Substitutions in a nanobody designed against a Sigma-70-like protein

The starting design is a 124-residue nanobody (VHH) modelled against a Sigma-70-like protein from Luteibacter sp. OK325. It lies across the target's helices and adjoining loops, using all three CDRs and part of its framework. The structures are predicted, and every binding outcome is computed from them rather than measured. Numbering is sequential along each chain, not by an antibody scheme.

Target sequence: MDEQNDSPDVVWAGLLVSLDQLPTDARVAFLLSEVFDMRVEDVAVLIRRDALRCRELVEQARTHIQSVRHEQKERGGTS

Starting binder sequence: QVQLQESGGGLEQAGDSLRLSCAASGLHSSSNEMGWFRQAPGKEREFVAYIFTFLDVTYYTNSVKGRFTISRDNAKNTVYLQMNSLKPEDTAVYYCARLRFLADPETEEGYAYWGQGTQVTVSS

Modelled complex:
Amino acid sequence: MDEQNDSPDVVWAGLLVSLDQLPTDARVAFLLSEVFDMRVEDVAVLIRRDALRCRELVEQARTHIQSVRHEQKERGGTS
Amino acid sequence: QVQLQESGGGLEQAGDSLRLSCAASGLHSSSNEMGWFRQAPGKEREFVAYIFTFLDVTYYTNSVKGRFTISRDNAKNTVYLQMNSLKPEDTAVYYCARLRFLADPETEEGYAYWGQGTQVTVSS
Repeated sequence: MDEQNDSPDVVWAGLLVSLDQLPTDARVAFLLSEVFDMRVEDVAVLIRRDALRCRELVEQARTHIQSVRHEQKERGGTS
Repeated sequence: QVQLQESGGGLEQAGDSLRLSCAASGLHSSSNEMGWFRQAPGKEREFVAYIFTFLDVTYYTNSVKGRFTISRDNAKNTVYLQMNSLKPEDTAVYYCARLRFLADPETEEGYAYWGQGTQVTVSS
């Protein structure tokens, strides 16, 4: 069984759905941190939150996205 | 500033194993997409493997499937390429690279940062 390759289109679509399901502040914090590789301290300044709140928002986003990804893999998993 | 440094290259005999490392610095996120490419003498640089641990994704070119394994240690911010059952055709300079968010992992143009490369030589 070759489990080493995922379909890029499926992974990408799942990620977009996950991002759309997030509250706006969590989505923005995640994108700035993960896509733009900004330090959380800089993200916090930009979105006008303290750093602890900003870390919570990024973690909320990460947890949600990974949860959806795990569900996607289990439904589409190999027999 | 993002910097990538490959290490672990060397001279091996066919059938041997070798593990390459790619240490990253200047990255603030652990969700980065990373890839390995290689360039044999006189050839174009070609895709080898890709990892995005955050989404539990790995992807390999056909010639290395089942022999190579890409992995990541987020705590050390290091990507590994475990190369088993080495063949002379695996001889190349191996480069690690950081992919732009959701770019095509097989195309060089999608990668924003590159390491300097590490030489792997496999004798028959």

In CDR1, His28 rests on the target's Asp37 to Arg39 loop, while Ser29, Ser30 and Ser31 form hydrogen bonds around target Glu34 and Arg62. In CDR2, Phe54 and Leu55 lie against the helices, and Asp56 forms a salt bridge with target Lys73. In CDR3, Phe101 contacts target Leu15 and Val35, and Leu102 contacts target Trp12. Each design is compared with the parent sequence, the best obtained up to that point, and all substitutions are in the binder.

Ser29 to Tyr with Phe101 to Leu produces much looser predicted binding than the parent sequence. No reliable pose emerges, so the new contacts are unknown. Tyrosine may be too bulky to reproduce the serine's hydrogen bond to target Glu34, and leucine offers less surface to target Leu15 and Val35.

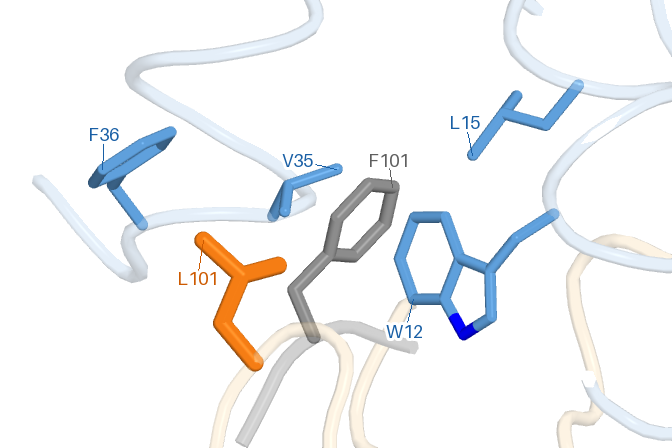
Phe101 to Leu near target Trp12, Leu15 and Val35, with the old side chain gray, the new one orange and target residues blue. The close-ups each come from a single predicted structure, whose polar contacts are dashed; only those that persist from model to model count as bonds in the text.

The design with Ser29 to Asp and Leu55 to Phe looks like a step backward in the prediction. Its placement is also uncertain. Aspartate puts a negative charge where serine bonded to acidic target Glu34, a plausible source of repulsion. The effect of phenylalanine near target Leu15 and Arg69 cannot be separated from this.

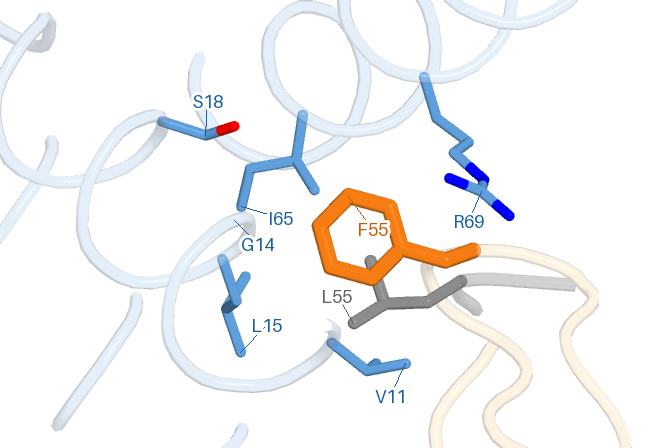
Leu55 to Phe near target Val11, Leu15, Ile65 and Arg69.

Tyr59 to Phe and Leu102 to Lys probably leave the binder holding the target far less tightly, according to the model. The complex does not settle into a dependable arrangement. Position 59, beside target Asn5, loses only a hydroxyl, whereas lysine brings charge to a nonpolar contact with target Trp12, which may be the greater disturbance.

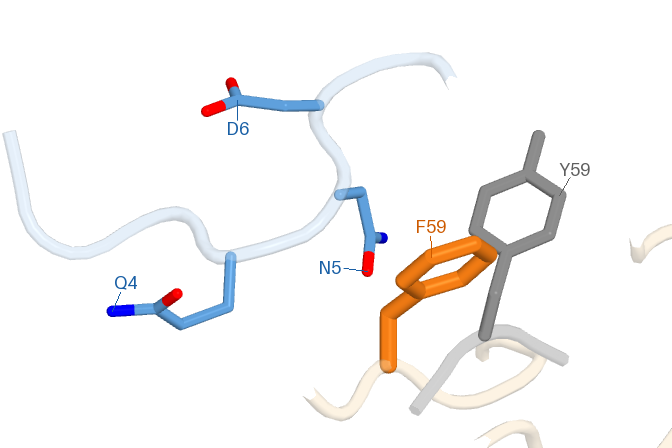
Tyr59 to Phe near target Gln4, Asn5 and Asp6.

With Gly26 to Lys and Tyr59 to Gln, the predicted association deteriorates sharply. Gly26 only grazed target Asp37, and Tyr59 leaned on target Asn5. Those modest contacts do not explain the loss, and no trustworthy pose is available. Replacing glycine could restrict the CDR1 backbone.

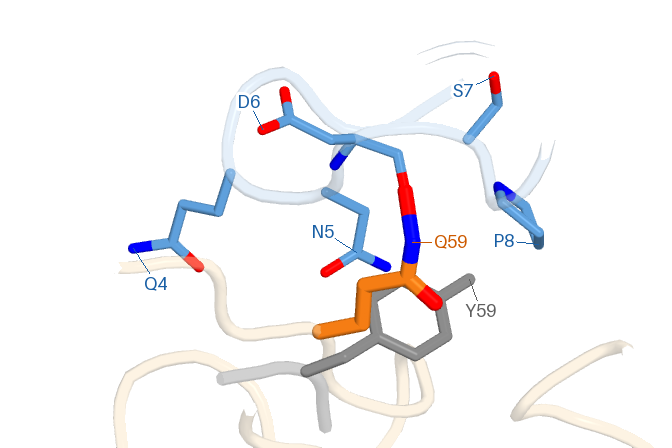
Tyr59 to Gln near target Gln4 through Pro8.

Asn32 to Ala with Phe54 to Tyr is predicted to be roughly neutral, and the parent sequence is retained. Position 32 has no persistent target contact in either form. Tyr54 keeps the packing against target Phe30, Arg62 and Ile65 and adds a hydrogen bond to Arg62, but loses contact with target Gln66, apparently an even exchange.

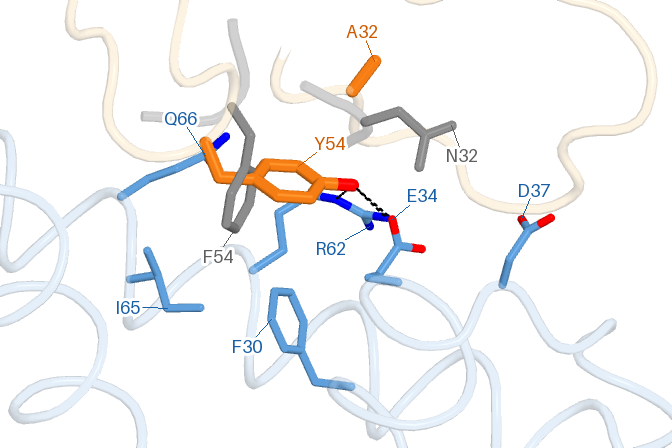
Phe54 to Tyr and Asn32 to Ala, with target Phe30, Glu34, Arg62, Ile65 and Gln66.

Gly26 to Val and Ser31 to Tyr are evaluated together, giving a much looser predicted binder. The model cannot place it with confidence. Ser31 hydrogen-bonded to target Glu34 and Arg62, and a large ring may not fit that polar site. Valine could also strain the loop at the peripheral position 26.

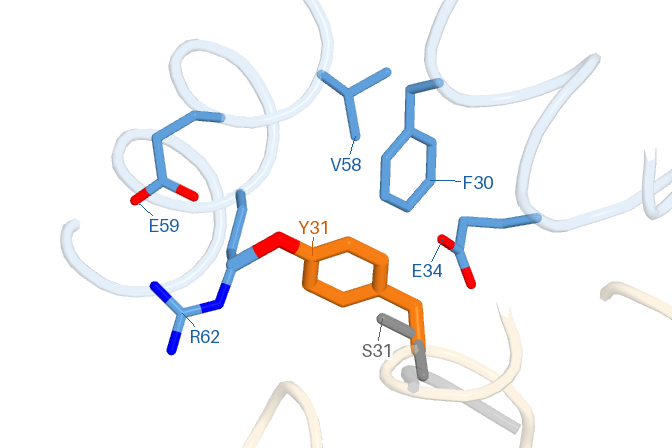
Ser31 to Tyr near target Phe30, Glu34 and Arg62.

Phe54 to Leu with Leu55 to Trp produces tighter predicted binding, and both carry forward. Leu54 still packs against target Phe30, Arg62, Ile65 and Gln66, so a ring appears unnecessary there. Trp55 keeps the contacts with target Leu15 and Arg69, spreads onto Val11, Gly14, Ser18, Ile65 and Val68, and hydrogen-bonds to the Val11 backbone. The wider coverage may help, but neither substitution is isolated.

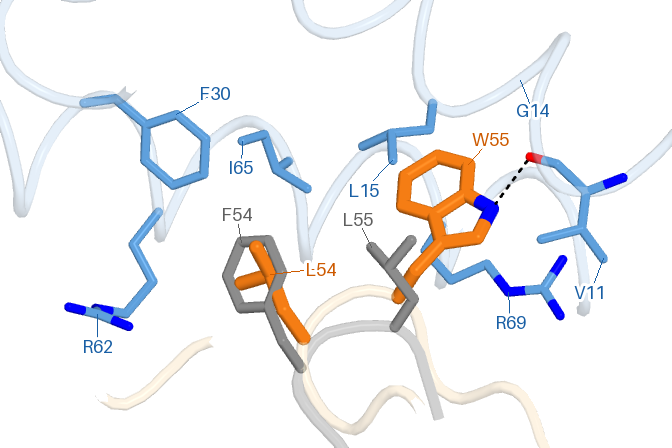
Leu55 to Trp and Phe54 to Leu, with target Val11, Leu15, Phe30, Ile65 and Arg69.

The design with Glu33 to Asn and Leu102 to Phe looks like a large improvement in the prediction and becomes the parent sequence. Phe102 meets target Trp12 and Leu16, as leucine did in the preceding parent, perhaps with a better fit. Glu33 had no stable contact and Asn33 only brushes target Trp12, but removing a negative charge may ease the approach to acidic target Glu34. Binder Ser30 gains a hydrogen bond to that glutamate.

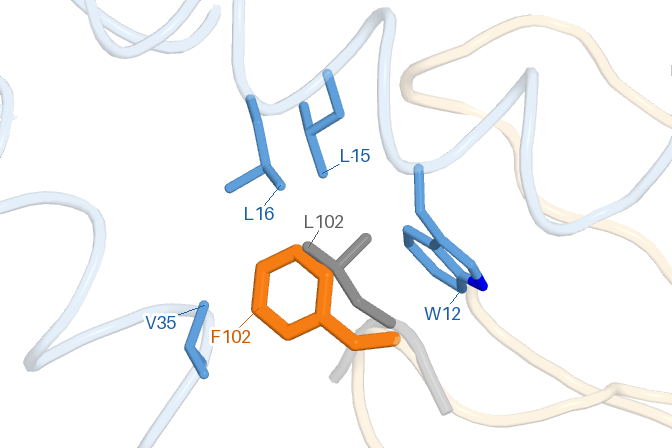
Leu102 to Phe near target Trp12, Leu15, Leu16 and Val35.

Tyr50 to Leu and Phe101 to His probably weaken binding, as modelled. Position 50 gives up only a marginal contact with target Trp12. His101 retains target Trp12 and Val35 but loses Leu15 and Glu34, suggesting that a smaller, more polar ring fills this largely hydrophobic site less well. Binder Leu54 also loses its packing against target Phe30 and Ile65.

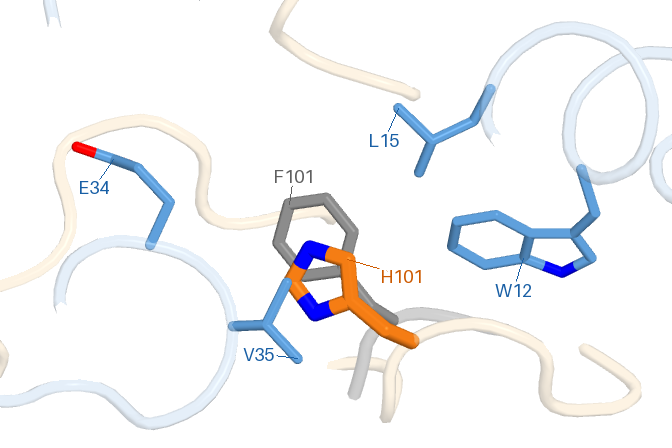
Phe101 to His near target Trp12, Leu15, Glu34 and Val35.

With Asn33 to Arg and Trp55 to Tyr, the modelled association seems to deteriorate. Tyr55 preserves the tryptophan's contacts and adds a hydrogen bond to target Gln72, while Arg33 reaches the backbone of target Glu34. However, binder Ser29 and Ser30 lose hydrogen bonds to Glu34, so the new bonds may come at the expense of the serine network.

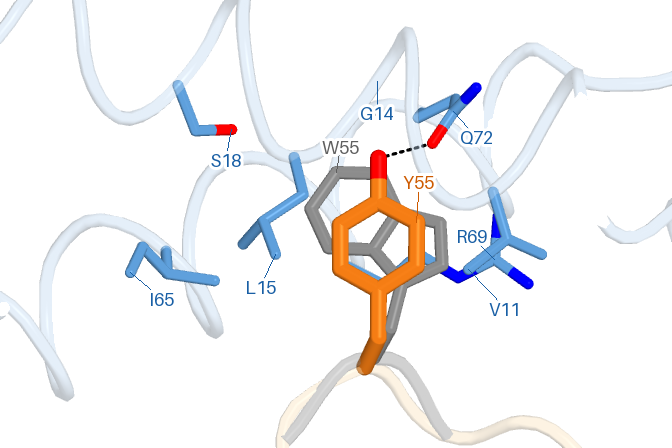
Trp55 to Tyr near target Val11, Leu15, Arg69 and Gln72.

Tyr59 to Leu with Ala103 to Asn is expected to be about neutral and is not carried forward. In the parent sequence, Tyr59 lies on target Asn5, Asp6 and Pro8 and bonds to the Asp6 backbone. Leucine keeps none of this, which suggests that these contacts are dispensable. Asn103 preserves the alanine's backbone hydrogen bond to target Trp12.

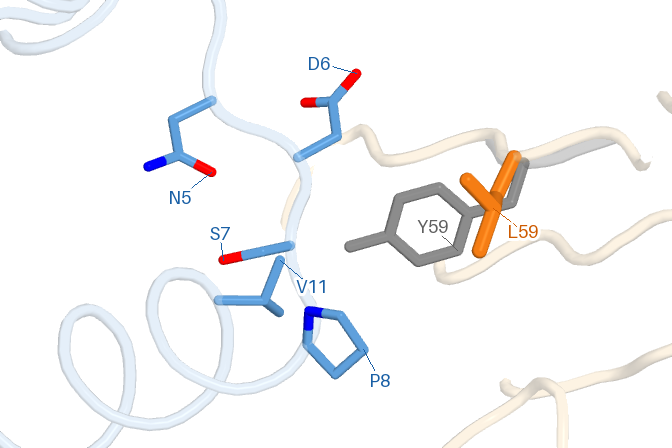
Tyr59 to Leu near target Asn5, Asp6 and Pro8.

Pairing Ser31 to Arg with Leu54 to Thr gives a looser predicted binder than the parent sequence. Despite its complementary charge, Arg31 does not engage target Glu34, and its neighbours Ser29 and Ser30 also lose bonds to that residue. The shorter Thr54 keeps target Ile65 but no longer reaches Phe30, Arg62 or Gln66. Either loss could account for the result.

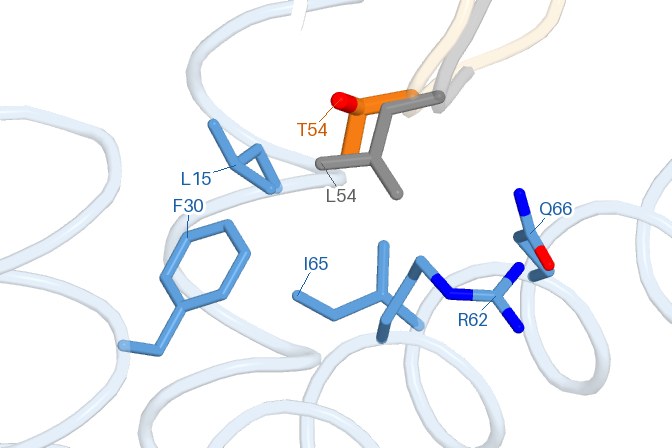
Leu54 to Thr near target Phe30, Arg62, Ile65 and Gln66.

Leu54 to Ser with Leu99 to Tyr produces much looser predicted binding. Ser54 trades all of the leucine's packing for hydrogen bonds to target Glu34 and Gln66, while binder Ser30 loses its bonds to target Glu34 and Arg62. Position 99 stays marginal, skimming target Val35 instead of Trp12. As with threonine, a small polar residue seems a poor match for the site around target Phe30 and Ile65.

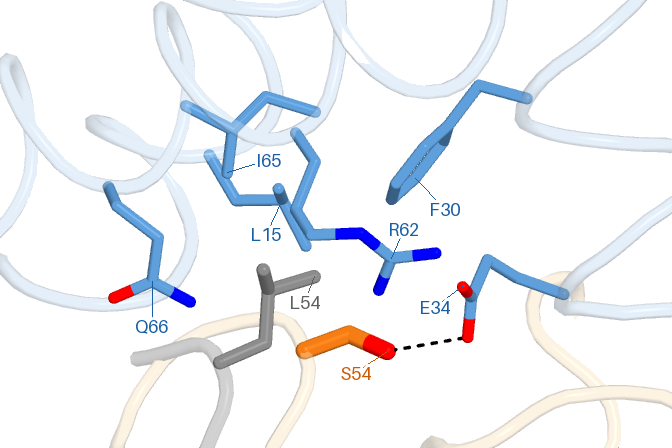
Leu54 to Ser near target Phe30, Glu34, Ile65 and Gln66.

The design with Phe101 to Glu and Phe102 to Tyr looks like a large step backward in the prediction. No credible pose is obtained. The two phenylalanines covered target Trp12, Leu15, Leu16 and Val35. Glutamate would put charge on this nonpolar surface, close to target Glu34, and tyrosine adds a hydroxyl that may lack a partner.

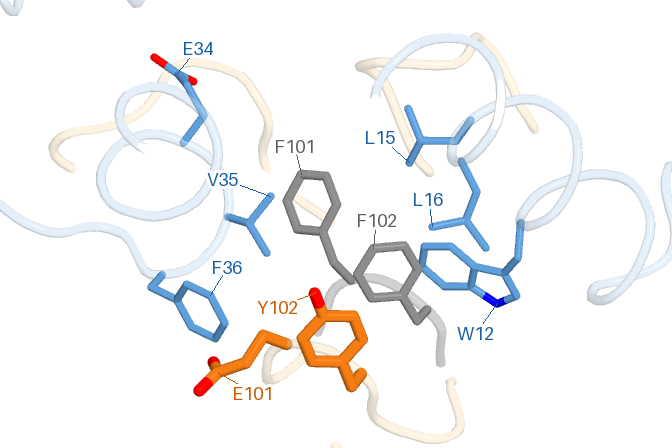
Phe101 to Glu and Phe102 to Tyr, with target Trp12, Leu15, Leu16, Glu34 and Val35.

Tyr59 to Met and Phe101 to Gly probably leave the binder less tightly bound in the model. Met59 retains only target Asn5. Gly101 forms a main-chain hydrogen bond with target Val35 but gives up all the ring's packing, and binder His28 loses target Asp37. Since the Leu59 design tolerated losing that position's contacts, the missing phenylalanine is the likelier cause.

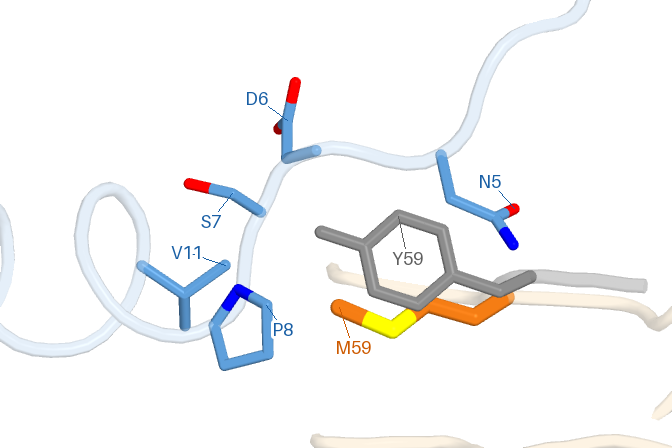
Tyr59 to Met near target Asn5, Asp6 and Pro8.

With Trp55 to Leu and Leu99 to Gly, the predicted association improves, and both are adopted. The restored Leu55 keeps target Val11, Leu15 and Arg69, gives up Gly14 and Ile65, and gains Trp12. Gly99 loses a faint contact with target Trp12, and binder Asp56 gains a backbone hydrogen bond to target Lys73. The contacts do not clearly explain the gain, although glycine may let CDR3 settle more comfortably. Tryptophan is evidently not required at position 55.

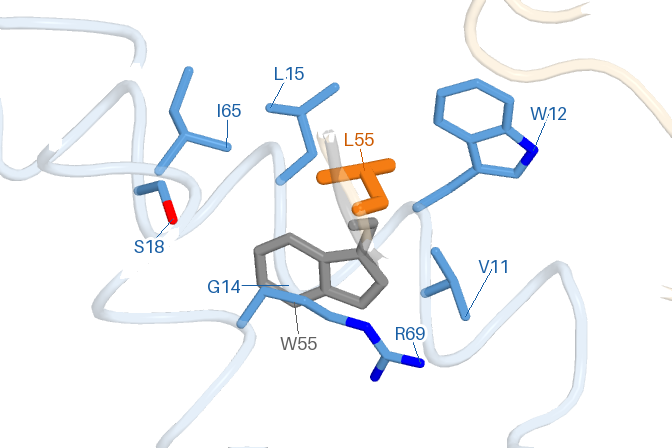
Trp55 to Leu near target Val11, Trp12, Leu15 and Arg69.

Phe52 to Leu with Ala103 to Gly is predicted to be strongly detrimental. Leu52 still packs against target Trp12, but Gly103 loses the backbone hydrogen bond to it. Because alanine and asparagine both support that bond, glycine may make the loop too flexible. Binder Ser29 and Ser30 also lose bonds to target Glu34, and the parent sequence stands.

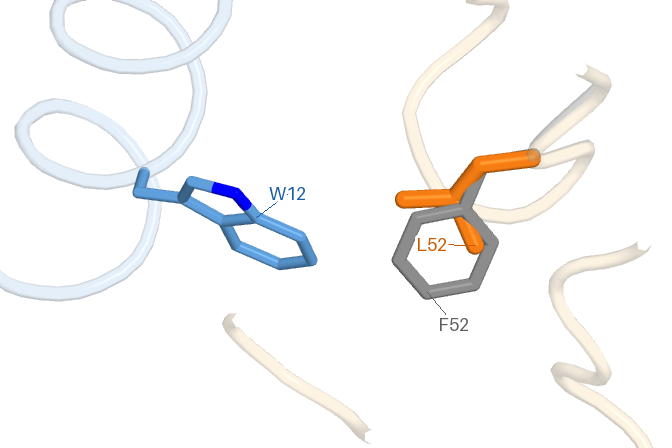
Phe52 to Leu beside target Trp12.

The best design overall is the one made with Trp55 to Leu and Leu99 to Gly. It differs from the start by Glu33 to Asn, Phe54 to Leu, Leu99 to Gly and Leu102 to Phe. Its interface is modelled with confidence, and its predicted binding is far stronger.

Final binder sequence: QVQLQESGGGLEQAGDSLRLSCAASGLHSSSNNMGWFRQAPGKEREFVAYIFTLLDVTYYTNSVKGRFTISRDNAKNTVYLQMNSLKPEDTAVYYCARGRFFADPETEEGYAYWGQGTQVTVSS

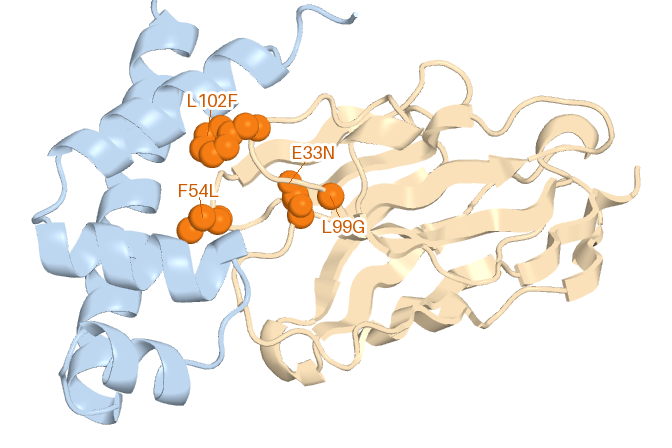
The final complex, with the target pale blue, the binder pale orange and side chains that differ from the start as orange spheres.

The predictions favor a binder that covers the target's hydrophobic surface while preserving a compact polar network beside it, although paired substitutions leave each preference an inference. Phenylalanines at binder positions 101 and 102 suit target Trp12, Leu15, Leu16 and Val35, with Phe52 and the Ala103 backbone also engaging Trp12. Position 54 needs a sizeable, mostly nonpolar side chain against target Phe30 and Ile65, while position 55 accepts leucine or tryptophan against target Leu15 and Arg69. Serines at 29 to 31 suit target Glu34 and Arg62, with binder His28 on the adjacent loop and Asp56 paired with target Lys73. The best design also has a neutral residue at 33 and glycine at 99, while the contacts at 59 appear less important. The predictions disfavor bulk or charge among the serines, small polar residues at 54, charge at 101 or 102, shrinking Phe101, and possibly replacing Gly26 or introducing glycine at 103.